# H:V54I, L:F33Y and other substitutions: an antibody Fv against a LuxR C-terminal-related transcriptional regulator

The target is a LuxR C-terminal-related transcriptional regulator from Actinomycetes; the sequence shown may be one domain of it.

Target sequence: MTVTAARRPAQLIEPVQSSGPARSSGPALDASDLRILTMVADGHQIDVVAQRLNLSSRTVRRRTKAMCDRFGARAPIQVAVWAARHGLI

The binder is an antibody Fv with a heavy chain (prefix H:) and a light chain (prefix L:).

Starting design: VH: EVKLVESGGGLVQPGGSRKLSCAASGFTFSDYNMAWVRQAPGKGPEWVAFINKVENKKYYADTVTGRFTISRENAKNTLYLEMSSLRSEDTAMYYCAREDITEDGIIPMDYWGQGTSVTVSS VL: DVVMTQTPLSLPVSLGDQASISCRSSQSIVDEFGLISLHWYLQKPGQSPKLLIYKVSTRASGVPDRFSGSGSGTDFTLKISRVEAEDLGVYFCSQRHGVTTTFGGGTKLEIK

The two are predicted to dock like this:
């Protein structure tokens, strides 16, 4: 269908949105995701990441899986390297 | 509505200093990377400085390295640019801009302020 | 240090014409995930630049479908199918491959 999904439901008035790129909600990699990726780039395992960020291991696994799925990455380290190369972490 | 408002520009002598501010509203400031971009009259934009949202990375264009400092106060929704040792080639309109990170990649400068003018003249 | 080269520098048109603007990068700007951070901006007189198209071909919110972007690797094109008065101004491409952003020098779309 359309390659640009600038609006939410096609049949209804869209919620008020700012001009510019129109994605459904906030950034795909939020601050919590970037903190996770920073620790992944430093070589920490999921349980250590969870402990240090005061998150459950389930939450960390869920977020890293979501990142991998969205980027088409095989492992979170690939997203971390990309983020580091682009100055995000 | 995303809004970015720059201030602190003006006329300054070569070798002088200025501190620019950018007030952000209409979005969660701490969720976004931020940048300063300048545009000399009749020229294309030139990226000047970048600060990521977790504040552990700052980058500068070679033309300003060592003279300019970017910073942010997330609690005040404010971005700053401290400029020192100003030269005539720093004369430009200075914009703050935000950067989005989407599933489609990085979208630098998705919203720009209206700009604040800095004129360096002897 | 990716250099972006725009052509033409000035593009005079009549209203209703098709317009085409080229942007070429000095090296490939495709990242390891196949993402291309190539964007187009329009700057109307007295205004700051506004995002028009991002990621090569995706229109920003509120941008009419007469604007389209295309390209790959190093060669990118912005097309306007039927120029309207509100489309006049200076168009800039930009890229972010790595930690820095670079812009093209601009193309002024003006009435002939």
């Amino acid at each position: 269908m359309t390659v640009t999904a600038a609006r939410r439901p096609a049949q209804l008035i869209e919620p008020v949105q700012s001009s510019g790129p129109a994605r459904s909600s906030g950034p795909a990699l939020d601050a919590s995701d970037l903190r996770i990726l920073t620790m992944v780039a430093d070589g920490h395992q999921i349980d250590v990441v969870a402990q240090r960020l005061n998150l459950s291991s389930r939450t960390v696994r869920r977020r890293t899986k979501a990142m991998c799925d969205r980027f088409g990455a095989r492992a979170p380290i690939q997203v971390a390297v990309w983020a580091a190369r682009h100055g995000l972490i | 509505e995303v809004k970015l408002v720059e201030s602190g520009g003006g006329l300054v002598q070569p070798g002088g200093s200025r501190k620019l501010s950018c007030a952000a509203s209409g979005f969660t400031f701490s969720d976004y990377n931020m940048a300063w971009v300048r545009q000399a009259p009749g020229k294309g934009p030139e990226w000047v400085a970048f600060i990521n949202k977790v504040e552990n990375k700052k980058y500068y264009a070679d033309t300003v390295t060592g003279r300019f400092t970017i910073s942010r106060e997330n609690a005040k929704n404010t971005l700053y640019l401290e400029m020192s040792s100003l030269r005539s080639e720093d004369t430009a309109m200075y914009y703050c801009a935000r950067e989005d990170i989407t599933e489609d990649g990085i979208i630098p400068m998705d919203y720009w302020g209206q700009g604040t003018s800095v004129t360096v003249s002897s | 240090d990716v250099v972006m080269t725009q052509t033409p520098l000035s593009l005079p048109v009549s209203l209703g014409d098709q317009a085409s603007i080229s942007c070429r990068s000095s090296q490939s700007i495709v990242d390891e995930f196949g993402l291309i951070s190539l964007h187009w901006y329009l700057q109307k007189p007295g205004q700051s630049p506004k995002l028009l198209i991002y990621k090569v071909s995706t229109r920003a919110s509120g941008v009419p479908d007469r604007f389209s972007g295309s390209g790959s690797g190093t060669d990118f094109t912005l097309k306007i199918s039927r120029v309207e008065a509100e489309d006049l101004g200076v168009y800039f491409c930009s890229q972010r491959h790595g930690v820095t952003t670079t812009f093209g020098g601009g193309t002024k779309l003006e009435i002939k």

Every structure and binding outcome here comes from a structure prediction model; none is a laboratory measurement. Positions are counted straight along each chain, not by an antibody numbering scheme.

## The site

Proteins of this family typically bind DNA through a helix-turn-helix domain. In the starting model, the binder covers a mostly greasy surface with a few charges at its rim. The heavy chain meets target L29, A31 and L34, and the target's C-terminal tail, G87 to I89. There H:N52 hydrogen-bonds to the backbone of L88, while H:V54 and H:I101 offer greasy side chains. The light chain works on the helix holding target Q78, V79, W82, R85 and H86. L:F33 sits among F71, A73, Q78, V79 and W82, L:D31 hydrogen-bonds to W82, and L:E32 forms a salt bridge with R85.

In each trial, substitutions are made on the running best, the strongest predicted design so far.

## Trial 1: H:D31P + L:D31H + L:G98T

What happens when two first-loop aspartates and a third-loop glycine change together? H:D31 rests against target P27, L:D31 hydrogen-bonds to W82, and L:G98 lightly grazes R85 and H86.

Result: predicted binding is reduced, and the running best stays as it is. H:P31 still meets P27 and L:H31 still touches W82, but without the hydrogen bond. The pose also shifts, and L:E32 loses its contact with W82. Losing polar contacts at W82 may contribute, though three changes arrive together.

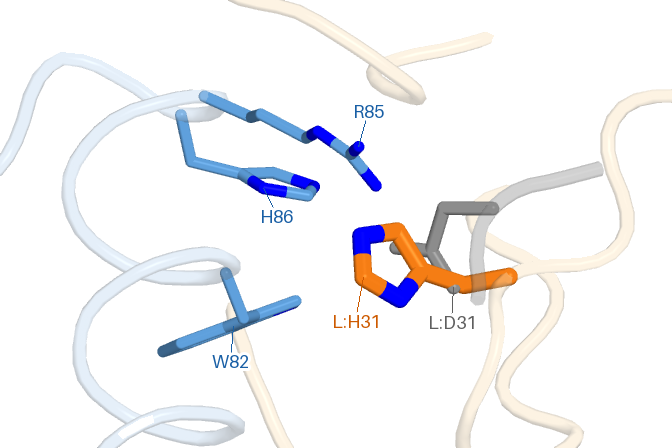
Close-up of L:D31H, with the old side chain in gray, the new one in orange and target residues W82, R85 and H86 in blue. Throughout, dashed lines are the polar contacts of just the one model drawn; the description keeps to bonds found in a majority of the models.

## Trial 2: L:F33H + L:R96S + L:V99W

Can the light chain's contact residues be exchanged for others? L:F33 fills the space between target F71, A73, Q78, V79 and W82. In the third loop, L:R96 hydrogen-bonds to the backbone of H86, and L:V99 lies against the same residue.

Result: predicted binding is much weaker, so the running best is kept. The model offers no trustworthy placement for this variant, so its new contacts cannot be read. One plausible factor is that histidine, smaller and more polar than phenylalanine, suits a greasy pocket less well.

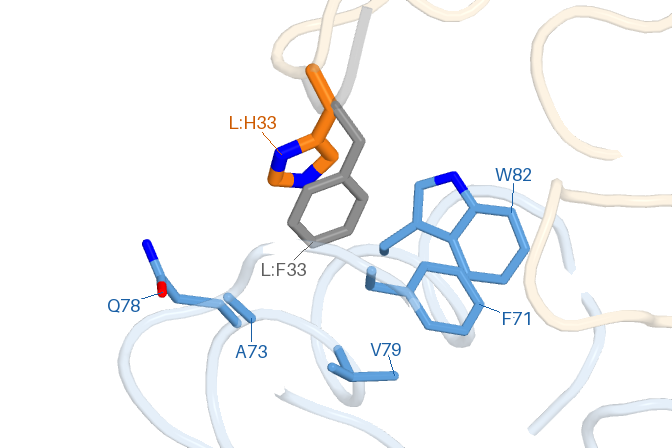
Close-up of L:F33H, laid onto the earlier design's pose, with target F71, A73, Q78, V79 and W82.

## Trial 3: H:N52Y + H:D100M + L:L35I

Would a large aromatic ring serve at H:52, in the second heavy loop? H:N52 hydrogen-bonds to the backbone of target L88 and rests on that residue. H:D100 comes near P27, and L:L35 near W82, both only lightly.

Result: a large drop in predicted binding, and the running best is unchanged. Again the pose is too uncertain to read contacts from. Tyrosine is far bulkier than asparagine, so it may not fit the same space, but the trial cannot separate the three substitutions.

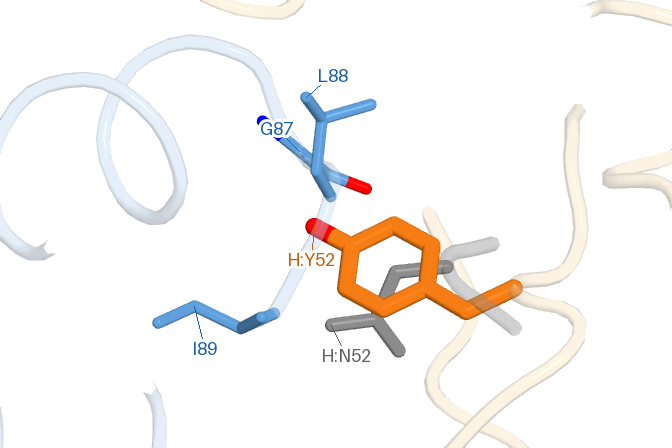
Close-up of H:N52Y, with target G87, L88 and I89.

## Trial 4: H:V54I + H:I101L

What do two small changes of greasy shape do? H:V54, in the second loop, touches target A31 and L34. H:I101, in the third, lies against L29 and L88 and shares a backbone hydrogen bond with A28.

Result: predicted binding is greatly improved, and both substitutions are carried forward. H:I54 keeps its two neighbours. H:L101 keeps its own contacts and adds W82, while H:D100 gains a salt bridge with R23 as the pose shifts. The likely reason is better filling of a greasy surface, with the credit shared by the pair.

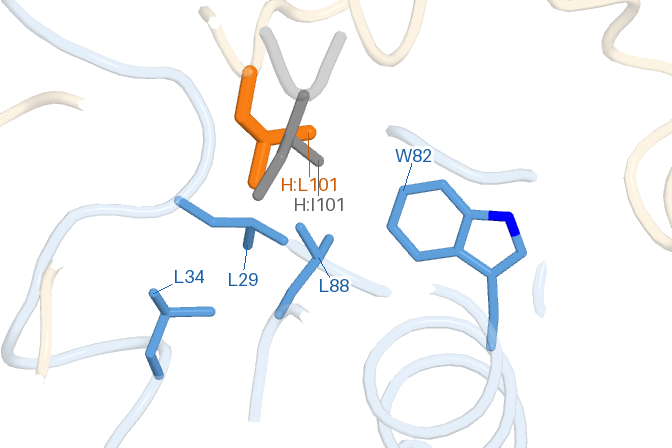
Close-up of H:I101L, with target L29, L34, W82 and L88.

## Trial 5: H:E55N + H:E103S + L:H97L

How much do two glutamates and a histidine matter if they do little in the current model? H:E55 and L:H97 have no steady target contact, and H:E103 only grazes target A28 and R70.

Result: predicted binding is stronger, and all three substitutions join the running best. H:N55 now lightly meets T38 and I89, and H:S103 still grazes A28. The backbone of L:L97 hydrogen-bonds to H86. Elsewhere H:N52 adds a hydrogen bond to the backbone of G87, while H:D31 and H:K53 lose contacts. The gain may come from this resettled pose rather than from any one new side chain.

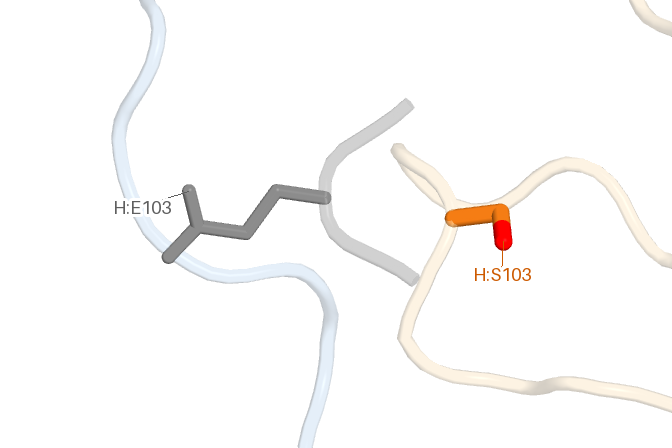
Close-up of H:E103S, the old binder laid onto the new pose, with no target residue close enough to be drawn.

## Trial 6: H:N52Q + H:L101M + L:R96Q

Can close chemical relatives stand in at three contact positions? H:N52 now hydrogen-bonds to the backbone of both G87 and L88 in the target, H:L101 lies against L88, and L:R96 hydrogen-bonds to the backbone of H86.

Result: predicted binding falls sharply, and none of the three is kept. With no reliable pose, the lost contacts cannot be listed. Glutamine keeps asparagine's amide but is longer, so its polar end may no longer sit where the tail needs it.

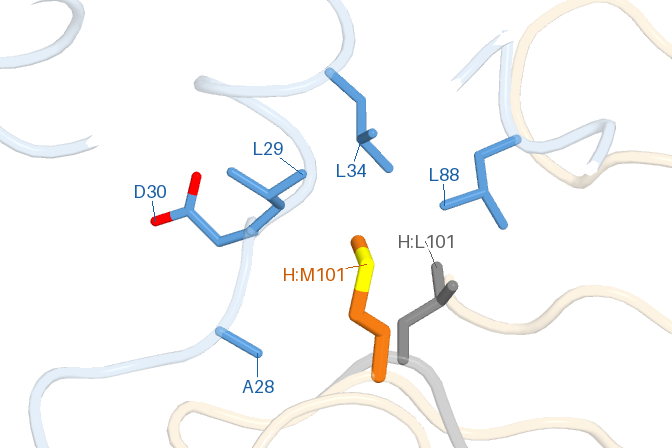
Close-up of H:L101M, laid onto the earlier design's pose, with target A28, L29, D30, L34 and L88.

## Trial 7: H:D104E + L:V30A + L:V56I

Do conservative swaps at the edge of the interface register at all? H:D104 lightly grazes target A28; L:V30 and L:V56 have no steady target contact.

Result: predicted binding is essentially unchanged, and the running best stays in place. None of the new side chains makes a steady contact. The pose shifts, trading the L:L97 backbone hydrogen bond to H86 for one from L:G98. Similar chemistry in places that touch little probably explains the flat outcome.

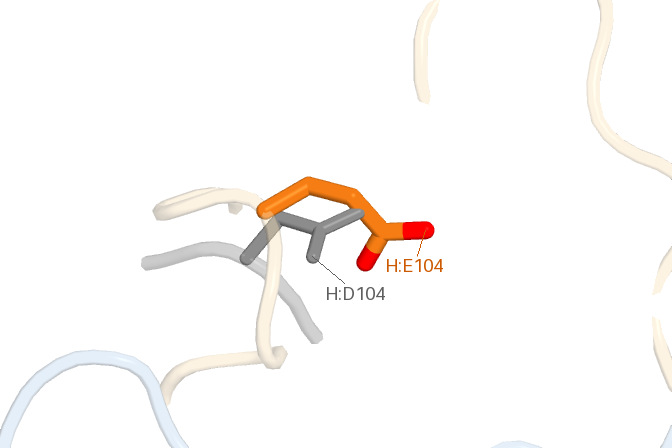
Close-up of H:D104E, the old binder laid onto the new pose, with no target residue close enough to be drawn.

## Trial 8: H:N55I + H:D104W + L:V99M

Does a large tryptophan at H:104 find useful surface? H:D104 only grazes target A28, and H:N55 lightly meets T38 and I89. L:V99 touches H86 and shares a backbone hydrogen bond with R85.

Result: predicted binding is much weaker, so the running best remains. Yet H:W104 reaches I13, E14, P15, A28, R70 and F71, and hydrogen-bonds to the backbone of I13. L:M99 keeps the contacts of L:V99, while H:I55 has no steady one and H:K57 leaves I89. These contacts do not explain so large a loss; more contact is not the same as stronger predicted binding.

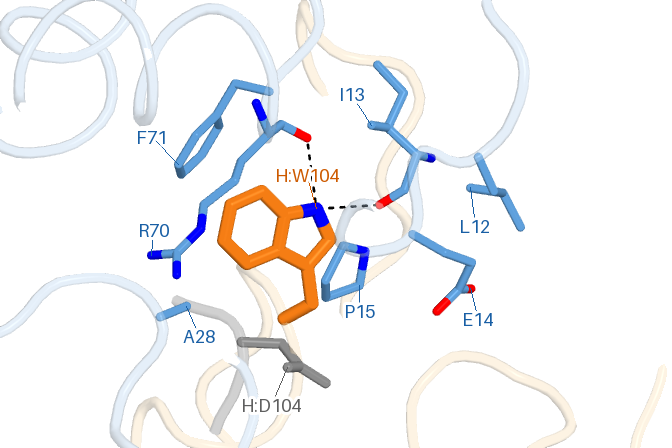
Close-up of H:D104W, with target L12, I13, E14, P15, A28, R70 and F71.

## Trial 9: H:N52L + H:N55Q + L:S57N

What if the asparagine at H:52 becomes greasy? H:N52 hydrogen-bonds to the backbone of target G87 and L88, H:N55 grazes T38 and I89, and L:S57 has no steady target contact.

Result: predicted binding is reduced, and the running best holds. H:L52 lies against G87 and I89 but cannot hydrogen-bond through its side chain. H:Q55 touches only T38, lightly, and L:N57 still meets nothing steadily. Losing the polar hold on the tail is a likely cost, even though H:Y59 gains a hydrogen bond to the backbone of I89.

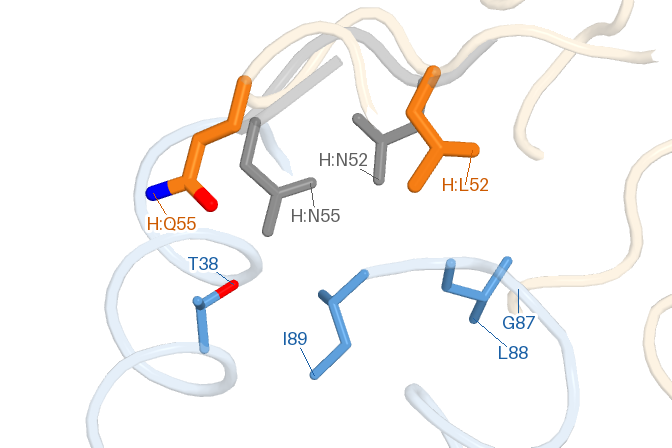
Close-up of H:N52L and H:N55Q, with target T38, G87, L88 and I89.

## Trial 10: H:I107H + L:I36L + L:S57I

Can histidine replace a greasy residue late in the third heavy loop? H:I107 rests on target L88; L:I36 and L:S57 have no steady target contact.

Result: predicted binding is weaker, and the substitutions are dropped. H:H107 still touches L88, and the two light-chain positions still make no steady contact. A more polar ring against leucine is a plausible drawback, but the trial does not isolate it.

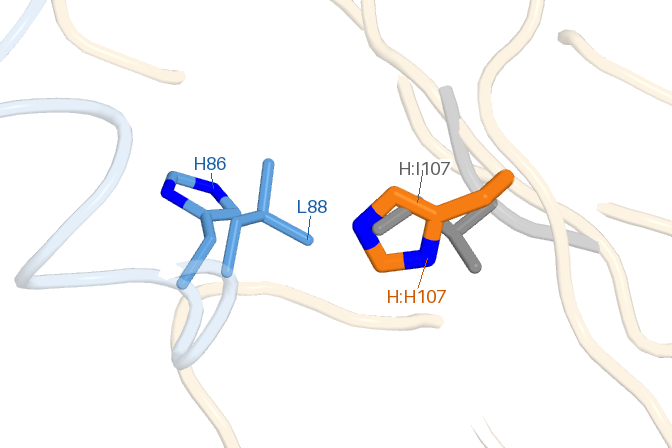
Close-up of H:I107H, the old binder laid onto the new pose, with target H86 and L88.

## Trial 11: L:F33Y + L:L35Y + L:S57F

Is there room for more aromatic, slightly polar side chains in the light chain? L:F33 meets target F71, A73, Q78, V79 and W82. L:L35 touches F71 and W82, and L:S57 has no steady target contact.

Result: predicted binding drops by a large margin, and the running best stays. L:Y33 gains a hydrogen bond to the backbone of Q78 but loses A73 and V79. L:Y35 keeps both its neighbours, and L:F57 finds P21. Tyrosine's added hydroxyl may sit poorly in the greasy pocket.

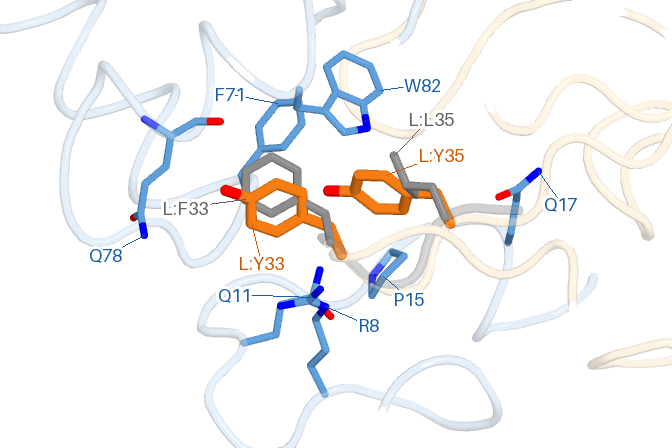
Close-up of L:F33Y and L:L35Y, with target R8, Q11, P15, Q17, F71, Q78 and W82.

## Trial 12: H:N52K + H:T102Y + L:F33L

Could a positive charge at H:52 and a smaller greasy residue at L:33 do the same jobs? H:N52 hydrogen-bonds to the backbone of target G87 and L88, H:T102 grazes A28, and L:F33 occupies its pocket around W82.

Result: predicted binding is far weaker, and nothing is carried forward. H:K52 hydrogen-bonds to the backbone of I89 instead, and H:Y102 meets R23. L:L33 keeps F71, Q78 and W82 but not A73 or V79, perhaps because leucine fills less space than phenylalanine. H:I54, H:K57 and H:Y59 also lose contacts.

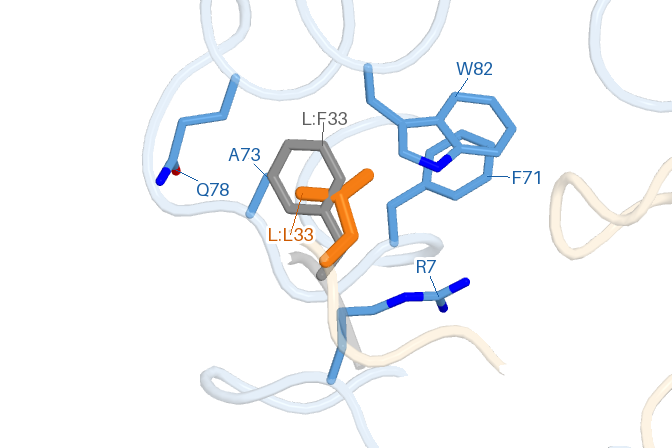
Close-up of L:F33L, the old binder laid onto the new pose, with target R7, F71, A73, Q78 and W82.

## Trial 13: H:I54D + L:D31S + L:V99L

What does a negative charge do at H:54? H:I54 touches target A31 and L34, L:D31 hydrogen-bonds to W82, and L:V99 touches H86 and shares a backbone hydrogen bond with R85.

Result: a large loss in predicted binding leaves the running best as it was. H:D54 and L:S31 have no steady contact, and L:L99 only grazes R85, H86 and G87. H:N52 loses its hydrogen bonds to the tail as well. A charged aspartate facing alanine and leucine is a likely contributor.

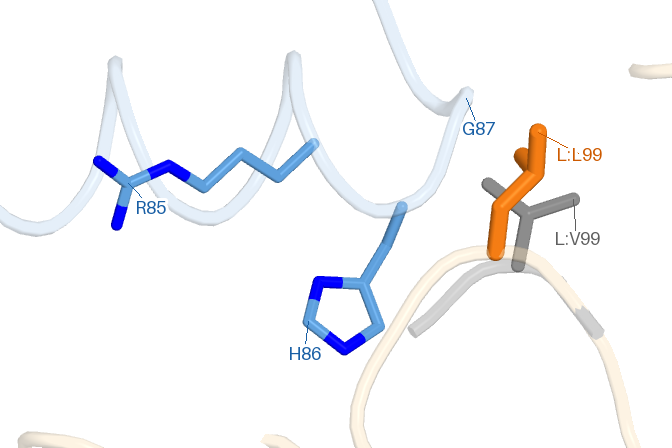
Close-up of L:V99L, the old binder laid onto the new pose, with target R85, H86 and G87.

## Trial 14: H:E99V + H:P108K + L:S37N

Can residues that do not touch the target matter? H:E99 and H:P108, in the third heavy loop, and L:S37, in the first light loop, all lack steady target contacts.

Result: predicted binding is improved, and all three substitutions enter the running best. The new side chains make no steady contact either. The pose shifts: H:L101 now reaches L34 and H:S103 rests on A28, while the backbone hydrogen bonds from L:L97 and L:V99 disappear. An indirect effect on the loops is possible, but the contacts do not settle the cause.

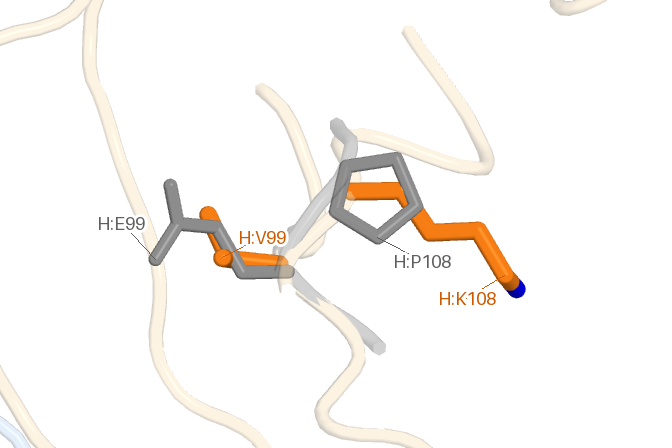
Close-up of H:E99V and H:P108K, with no target residue close enough to be drawn.

## Trial 15: H:L101I + H:S103E + L:G98E

Does adding charge near the target's arginines help? H:L101 touches target L29, L34 and L88, H:S103 rests on A28, and L:G98 grazes R85 and H86.

Result: predicted binding is weaker, and the running best stands. H:E103 does form a salt bridge with R70, and L:E98 lies against R85, yet H:I101 loses L34. The poorer greasy fit at H:101 may outweigh the added charge pairing, though the joint trial cannot prove it.

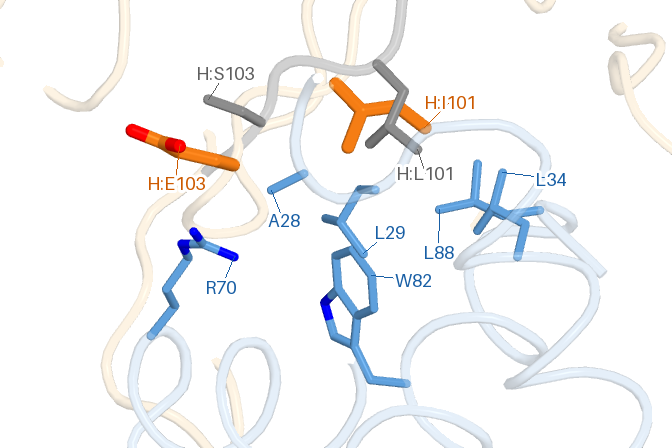
Close-up of H:L101I and H:S103E, with target A28, L29, L34, R70, W82 and L88.

## The final design

The overall best is the design from trial 14. It carries H:V54I + H:I101L + H:E55N + H:E103S + L:H97L + H:E99V + H:P108K + L:S37N, and its predicted binding is far stronger than the start's.

Final design: VH: EVKLVESGGGLVQPGGSRKLSCAASGFTFSDYNMAWVRQAPGKGPEWVAFINKINNKKYYADTVTGRFTISRENAKNTLYLEMSSLRSEDTAMYYCARVDLTSDGIIKMDYWGQGTSVTVSS VL: DVVMTQTPLSLPVSLGDQASISCRSSQSIVDEFGLINLHWYLQKPGQSPKLLIYKVSTRASGVPDRFSGSGSGTDFTLKISRVEAEDLGVYFCSQRLGVTTTFGGGTKLEIK

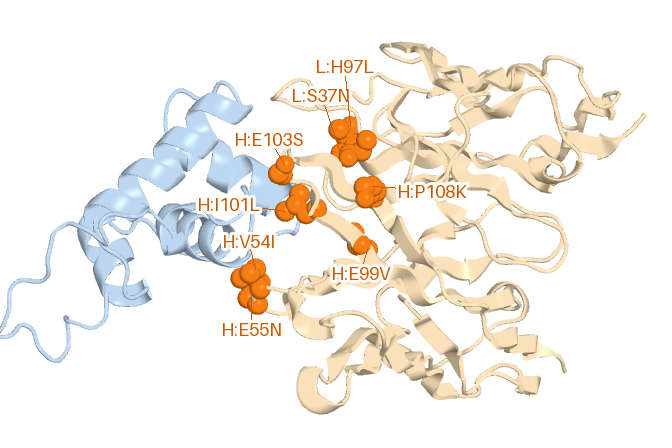
The whole final complex, with the target in pale blue, the binder in pale orange and the side chains that differ from the start as orange spheres.

## What this target wants from a binder

The predictions favor a greasy core with polar holds around it. At H:54 and H:101, isoleucine and leucine suit the surface formed by target L29, A31, L34 and L88. Aspartate at H:54, and methionine or a return to isoleucine at H:101, appear only in weaker trials.

At H:52, they favor a compact polar side chain that hydrogen-bonds to the target's tail; tyrosine, glutamine, leucine and lysine all accompany losses. At L:33, they favor phenylalanine in the pocket around W82, over histidine, tyrosine or leucine. L:D31, L:R96 and L:V99 also look best left alone, keeping their contacts with W82 and H86.

What to avoid, on this evidence, is charge against the greasy patch, bulk at H:52, and trust in contact number alone: H:D104W and H:S103E both add contacts in weaker designs. Most of these substitutions were tried in groups, so each lesson is a lead rather than a proven single effect. Improvement from positions without target contact, as in trial 14, remains possible but hard to explain.